# Fitting a nanobody to a charged helical surface

How does a binder grip helices whose leucines lie among acidic and basic side chains? It has to cover the greasy patches while leaving nearby charges a partner or access to water. That is the problem posed by our target, a DUF465 domain-containing protein from Polyangiaceae. Every structure and outcome here is computed, and none comes from an experiment.

The target: MTKQVQLSQGAESGADRLSEVEALHRSLDARIQELARRVYLTPAEQIEVADLKKQKLKLKDEIHALRMGSS

The starting nanobody: EVQLVESGGGLVQPGGSLRLSCAASDYLSSNNAVGWYRQAPGKGREFVAAIIRYGIGSYADSVKGRFTISRDNSKNTVYLQMNSLRAEDTAVYYCAASKNVFLRVKYWGQGTQVTVSS

Modelled complex:
């Protein structure tokens, strides 16, 4: 018997990636909004917010690209 | 290079619970996105959940409120707690990791079968 069938790396559909990136974007946005409602942020939380905003922007760019359906 | 090993799959009745574990063979930094995908027979692979930097969990709409992803850095392990399981959750569940949230999955586990049947 030859065990020749195995999963390859990174085999994902574009629609599945869109769903994933949209979920990630929503979760980052929710965390940013949670922190924004606080009266006071620690220095670590300030760094977190700045980092999350950068990540959210990159995810939004990816969502835009995926929805354009580059074909 | 990271090897991911899933465990915790099995047969469970509708409404039941299972906890999947994904142990990494090498340290996964806080920047790694680690998560779960699933594939039911005859269907494409579907995003389920991921945990990313700062411990933020993200979920597909179909599992939100029922599944919880968590990470134990001391054990280099990610967990997926699956509650209120339904027949449509039947699938092979794959642990997956990428270097960060912006990159496609780099590492895949071999999968663990979850079957929800009465």
């Amino acid at each position: 018997m030859t065990k020749q069938v195995q999963l390859s790396q990174g085999a994902e559909s574009g629609a599945d990636r869109l769903s994933e990136v949209e979920a990630l974007h929503r979760s980052l946005d929710a965390r940013i909004q949670e922190l924004a409602r606080r009266v006071y942020l620690t220095p670590a939380e300030q760094i977190e917010v700045a980092d999350l905003k950068k990540q959210k922007l990159k995810l939004k760019d990816e969502i835009h690209a995926l929805r354009m359906g580059s074909s | 290079e990271v090897q991911l090993v899933e465990s915790g799959g099995g047969l469970v009745q509708p409404g039941g619970s299972l906890r999947l574990s994904c142990a990494a063979s090498d340290y996964l930094s806080s920047n790694n996105a680690v998560g779960w995908y699933r594939q039911a027979p005859g269907k494409g692979r579907e995003f389920v959940a991921a945990i990313i930097r700062y411990g933020i969990g993200s979920y597909a709409d179909s599992v939100k409120g029922r599944f919880t992803i968590s990470r134990d850095n001391s054990k280099n392990t990610v967990y997926l707690q699956m509650n209120s399981l339904r027949a449509e959750d039947t699938a092979v569940y794959y642990c997956a990791a990428s270097k960060n949230v912006f990159l496609r999955v780099k590492y895949w586990g071999q999968g663990t079968q979850v079957t929800v049947s009465s």

Numbering runs sequentially along each chain, without an antibody scheme. The nanobody's CDR2 reaches from target Ala23 across to Asp51, CDR3 meets target Arg17 and Leu59, and the framework engages target Asp16, Glu20 and Arg26. Each round mutates the current lead, initially this nanobody.

## Round 1: Arg53Lys + Ser58Ala

In CDR2, Arg53 forms a salt bridge with target Asp51, while Ser58 rests on target Ala23 and Leu24 and hydrogen-bonds to Ser27. Predicted binding is stronger, and this becomes the current lead. Lys53 keeps the bridge, Ala58 keeps the packing, and target Ser27 now bonds to the binder's Gly57 backbone. Alanine may suit its nonpolar neighbours better, though this round cannot separate the mutations.

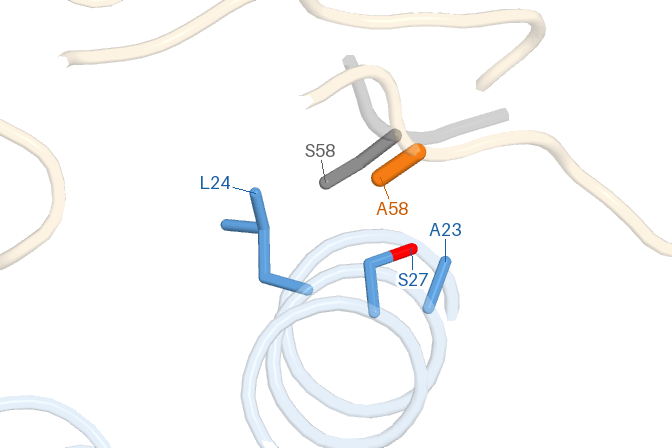
Ser58Ala beside target Ala23, Leu24 and Ser27, with the old side chain gray, the new one orange and target residues blue. Only one of the repeated predictions is pictured each time, with dashes for its possible hydrogen bonds; the text goes by what most predictions agree on, which may be fewer bonds.

## Round 2: Phe102His + Leu103Asp

In CDR3, Phe102 lies against target Gln55, Lys58 and Leu59, and Leu103 grazes target Arg17. Predicted binding is about the same, so the lead stays. Both new residues make backbone hydrogen bonds to target Arg17, perhaps offsetting His102's reduced packing, now confined to target Lys58.

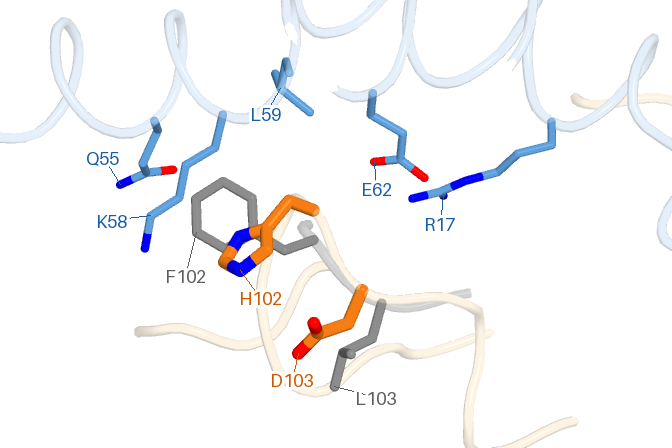
Phe102His + Leu103Asp with target Arg17, Gln55, Lys58 and Leu59.

## Round 3: Ile52Arg + Leu103His

Ile52 in CDR2 sits on target Leu24, while Leu103 skims target Arg17. The variant is a far poorer predicted binder, with no reliable placement on the target. A long, charged side chain on a leucine patch is the likelier culprit, although both positions change.

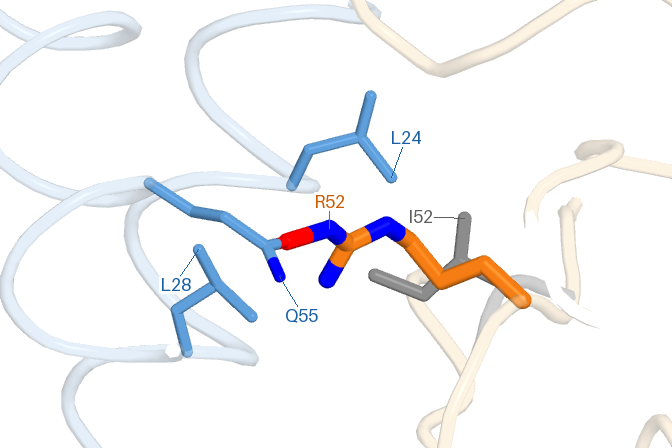
Ile52Arg with target Leu24, Leu28 and Gln55.

## Round 4: Tyr54Arg

Tyr54 in CDR2 covers target Glu48, Asp51 and Leu52, and hydrogen-bonds to that aspartate. Predicted binding is weaker. Arginine forms a salt bridge with target Asp51 and still meets Glu48, but leaves Leu52. Complementary charge apparently cannot replace the ring's fit.

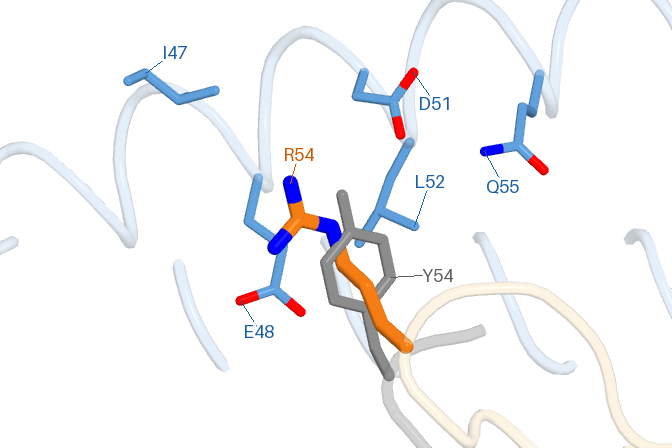
Tyr54Arg with target Glu48, Asp51 and Leu52.

## Round 5: Val101Ile

Val101 in CDR3 touches target Leu24 and makes a backbone hydrogen bond to target Arg17. This mutation gives a better predicted binder, which we carry forward. Isoleucine keeps those contacts and also reaches target Gln55 and Leu59, so its extra carbon probably fills spare space.

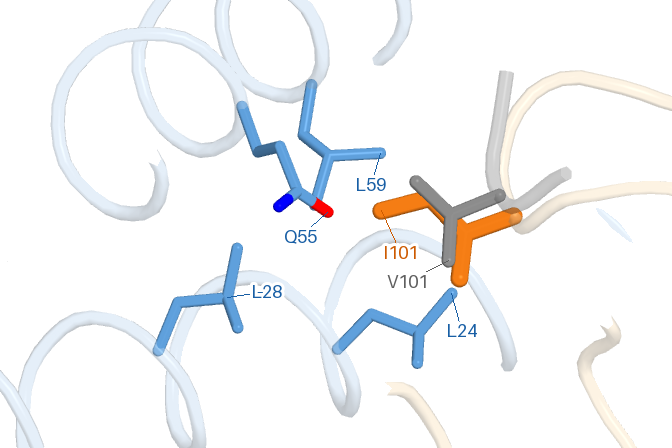
Val101Ile among target Leu24, Leu28, Gln55 and Leu59.

## Round 6: Tyr59Arg + Lys106Phe

Tyr59 in CDR2 brushes target Ala23 and Arg26, and Lys106 in CDR3 has no lasting target contact. Predicted binding is much weaker. Arg59 brushes the same residues and Phe106 grazes target Gln6, but the nanobody shifts and Ile101 loses target Gln55. The local contacts do not explain that shift.

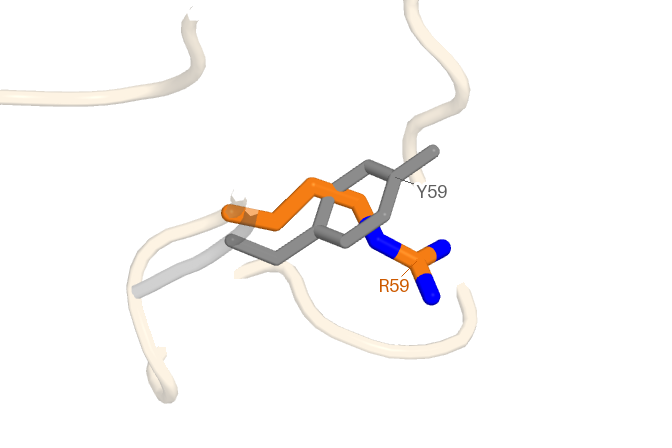
Tyr59Arg, with no target residue near enough to draw.

## Round 7: Phe102Val + Val105Ile

Phe102 spans target Gln55, Lys58 and Leu59, while Val105, also in CDR3, just reaches target Glu12. Predicted binding hardly moves, and the lead stands. Val102 retains only target Lys58 from that patch, and Ile105 finds no steady partner. A backbone hydrogen bond from Val102 to target Arg17 and a salt bridge from binder Lys106 to target Glu20 may compensate.

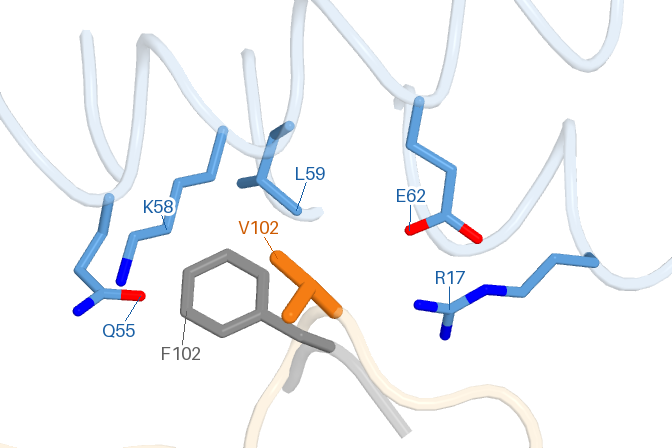
Phe102Val with target Arg17, Gln55, Lys58 and Leu59.

## Round 8: Ile52Pro

We return to Ile52, which leans on target Leu24. With proline, predicted binding is far weaker, and no convincing bound arrangement emerges. Proline restricts the backbone and lacks an amide hydrogen, so it may distort CDR2 as well as remove packing.

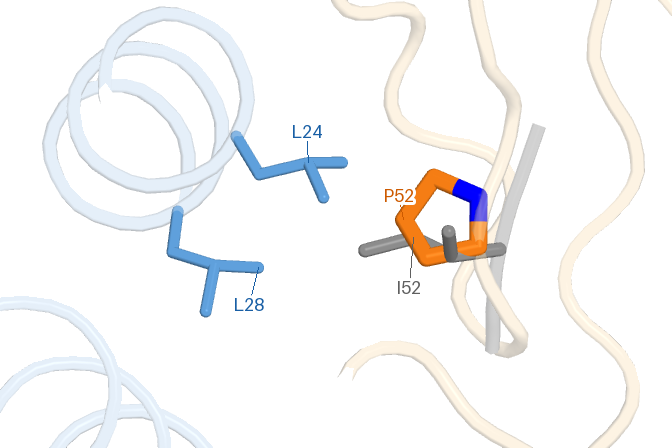
Ile52Pro beside target Leu24 and Leu28.

## Round 9: Phe102His + Leu103Lys

Again Phe102 starts against target Gln55, Lys58 and Leu59, with Leu103 at the edge of target Arg17. The pair makes a better predicted binder and becomes the current lead. His102 preserves the ring's contacts, and Lys103 only grazes target Arg17. Histidine alongside Asp103 brought no gain, but that design also lacked Ile101. The contacts leave this improvement unexplained.

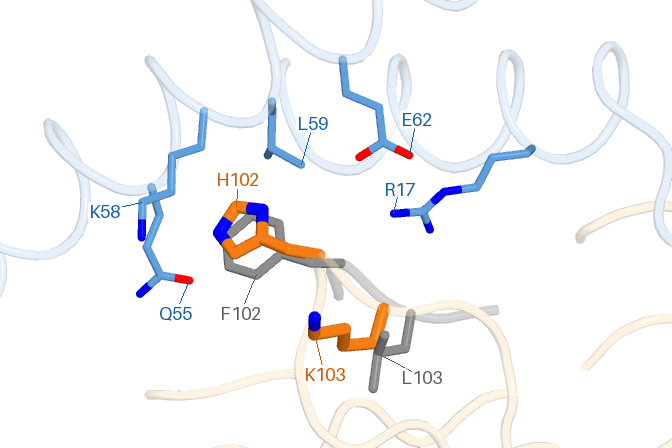
Phe102His + Leu103Lys with target Arg17, Gln55, Lys58 and Leu59.

## Round 10: Ile52Val + Ile56Val

In CDR2, Ile52 meets target Leu24, and Ile56 meets target Ser27, Arg31 and Leu52. Predicted binding turns out much weaker. Val52 only skims target Leu24 and Leu28, Val56 trades target Leu52 for Leu28, and binder Arg104 leaves target Arg17. Shortening both side chains probably loosens the hydrophobic centre.

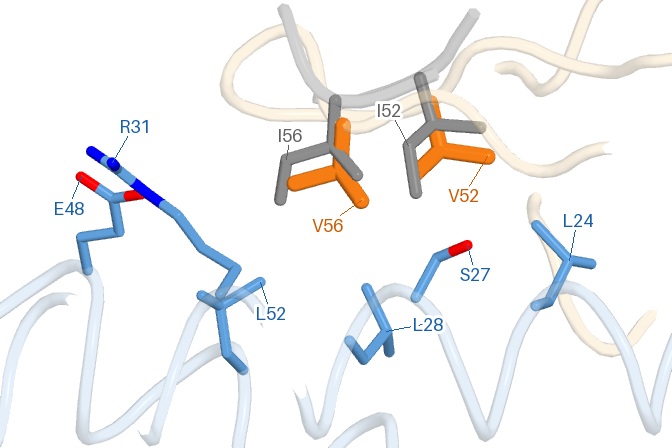
Ile52Val + Ile56Val with target Leu24, Ser27, Leu28, Arg31 and Leu52.

## Round 11: Lys53Arg + Val105Arg

Lys53 pairs with target Asp51, and Val105 lightly touches target Glu12. The result is a comparable predicted binder, and neither mutation is kept. Arg53 maintains the salt bridge, while Arg105 brushes target Gln9. Either positive residue seems to serve at 53, which points to Ser58Ala as the likelier contributor in round 1.

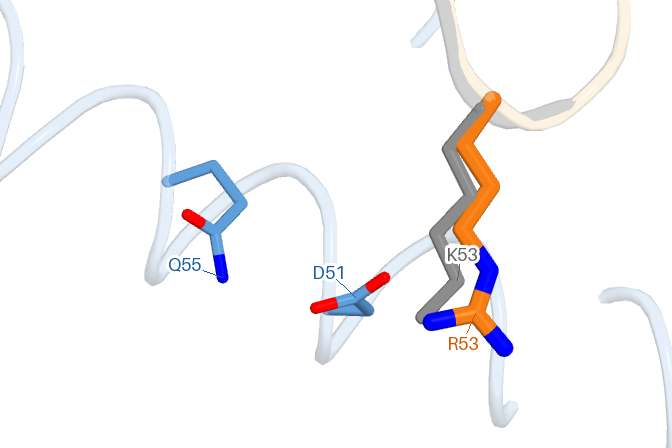
Lys53Arg beside target Asp51 and Gln55.

## Round 12: Val105Arg

Now Val105, with its glancing contact to target Glu12, changes alone. Predicted binding is essentially unchanged, and we keep the current lead. Arg105 holds no lasting target contact, suggesting that this position contributes little, as isoleucine also suggested.

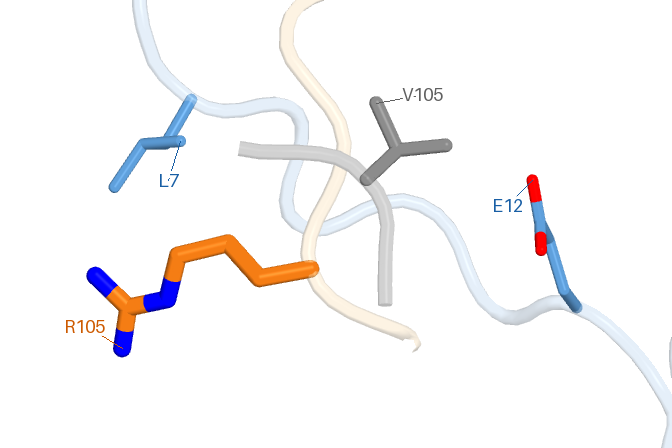
Val105Arg with target Leu7 and Glu12.

## Round 13: Gly57Thr + Lys103Asp

In the current lead, CDR2's Gly57 only brushes target Ser27, and Lys103 does likewise with target Arg17. Predicted binding stays level, so the lead holds. Thr57 makes a backbone hydrogen bond to target Ser27, and Asp103 has no steady partner. Positive charge at 103 may be dispensable, unless the two mutations cancel.

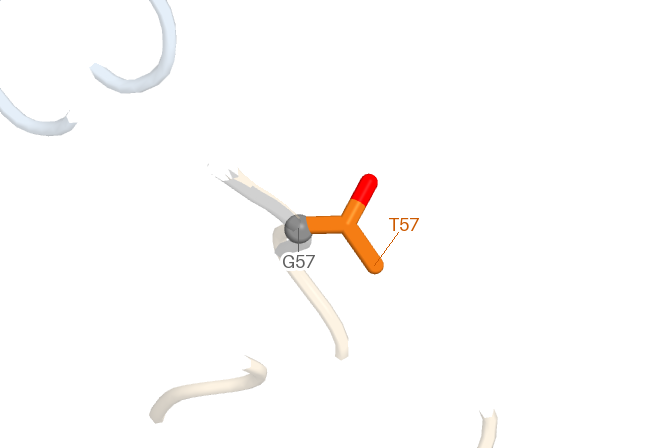
Gly57Thr, with no target residue within drawing distance.

## Round 14: Tyr54Phe + Ala58Ile

Tyr54 hydrogen-bonds to target Asp51, and Ala58 nestles against target Ala23 and Leu24. Here we get a far poorer predicted binder. Both positions keep their packing, but that hydrogen bond disappears, binder Tyr37 and Phe47 lose target Asp16, and Ile56 loses target Ser27. The missing hydroxyl, crowding at 58, or both could be responsible.

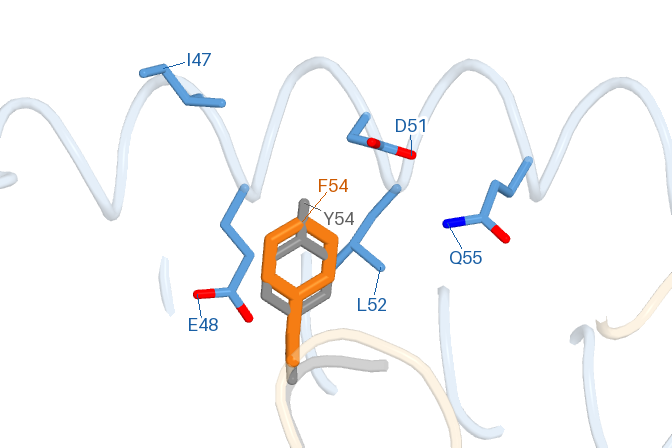
Tyr54Phe with target Glu48, Asp51 and Leu52.

## Round 15: Ile101Val + His102Phe

Both mutations restore starting residues, at positions that currently share contact with target Gln55 and Leu59. Predicted binding is weaker. Phe102 matches histidine's contacts, but Val101 reaches neither target residue, and binder Phe47 loses its backbone bond to target Asp16. Together with round 5, this suggests that the shorter side chain at 101 is costly.

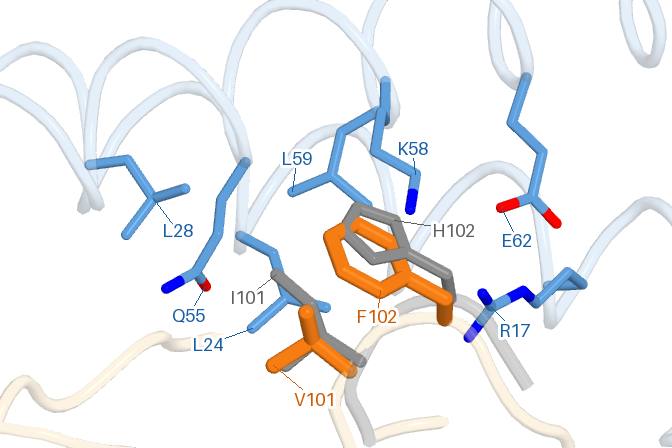
Ile101Val + His102Phe with target Leu24, Gln55, Lys58 and Leu59.

## Round 16: Ile56Tyr + Arg104Glu

Ile56 lies among target Ser27, Arg31 and Leu52, while CDR3's Arg104 rests against target Arg17. This variant is a much poorer predicted binder. Tyr56 gains hydrogen bonds to target Arg31 and Glu48, yet Glu104 disengages and binder Ala58 loses target Ala23. The bulky ring may displace CDR2, or the lost contact at 104 may matter.

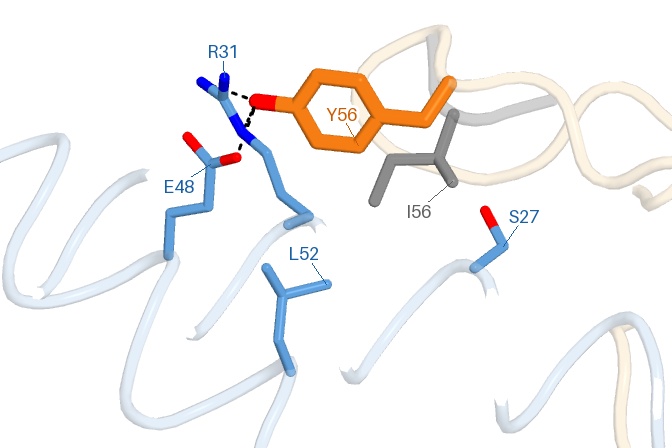
Ile56Tyr with target Ser27, Arg31, Glu48 and Leu52.

## Round 17: Lys53Val + Tyr54Asp

Lys53 and Tyr54 both engage target Asp51, with the ring also covering target Glu48 and Leu52. Predicted binding is far weaker. Val53 cannot form the salt bridge, Asp54 sits near target Glu48, and binder Ile56 loses target Leu52. Charge repulsion probably compounds the lost packing.

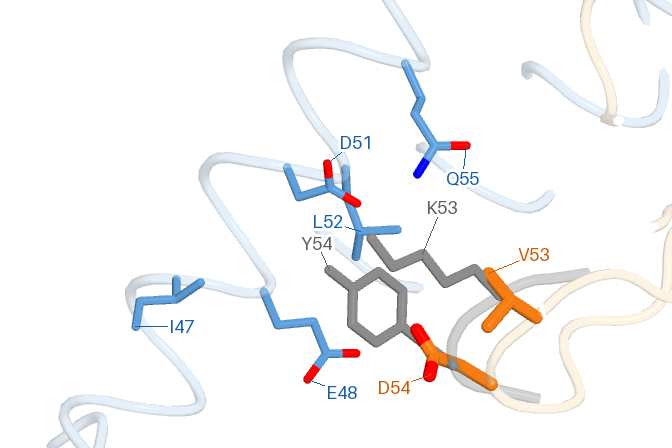
Lys53Val + Tyr54Asp with target Glu48, Asp51 and Leu52.

## Arg53Lys + Ser58Ala + Val101Ile + Phe102His + Leu103Lys

The best design is the lead from round 9, a far better predicted binder than the start, with a confidently modelled interface.

Its sequence: EVQLVESGGGLVQPGGSLRLSCAASDYLSSNNAVGWYRQAPGKGREFVAAIIKYGIGAYADSVKGRFTISRDNSKNTVYLQMNSLRAEDTAVYYCAASKNIHKRVKYWGQGTQVTVSS

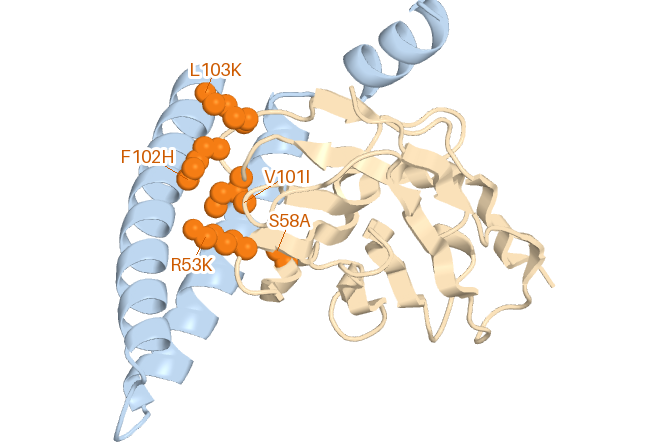
The final complex, with the target pale blue, the binder pale orange and side chains that differ from the start as orange spheres.

So what does this target want? The predictions favor isoleucine at binder positions 52, 56 and 101, covering target Leu24, Leu52 and Leu59. Beside target Asp51, they favor lysine or arginine at 53 and tyrosine at 54, while alanine at 58 suits target Ala23 and Leu24. Framework Tyr37, Phe47 and Asp61 supply polar contacts, though these go untested by mutation. Binder positions 102, 103 and 105 tolerate more variety.

The predictions argue against proline at 52 and arginine at 54. With less certainty, because the mutations come in pairs, they also discourage charge at 52, resizing 56, bulk at 58, an acid facing target Glu48, and both Arg104Glu and Tyr59Arg + Lys106Phe. Above all, they favor close hydrophobic packing, bordered by partners for the target's charges.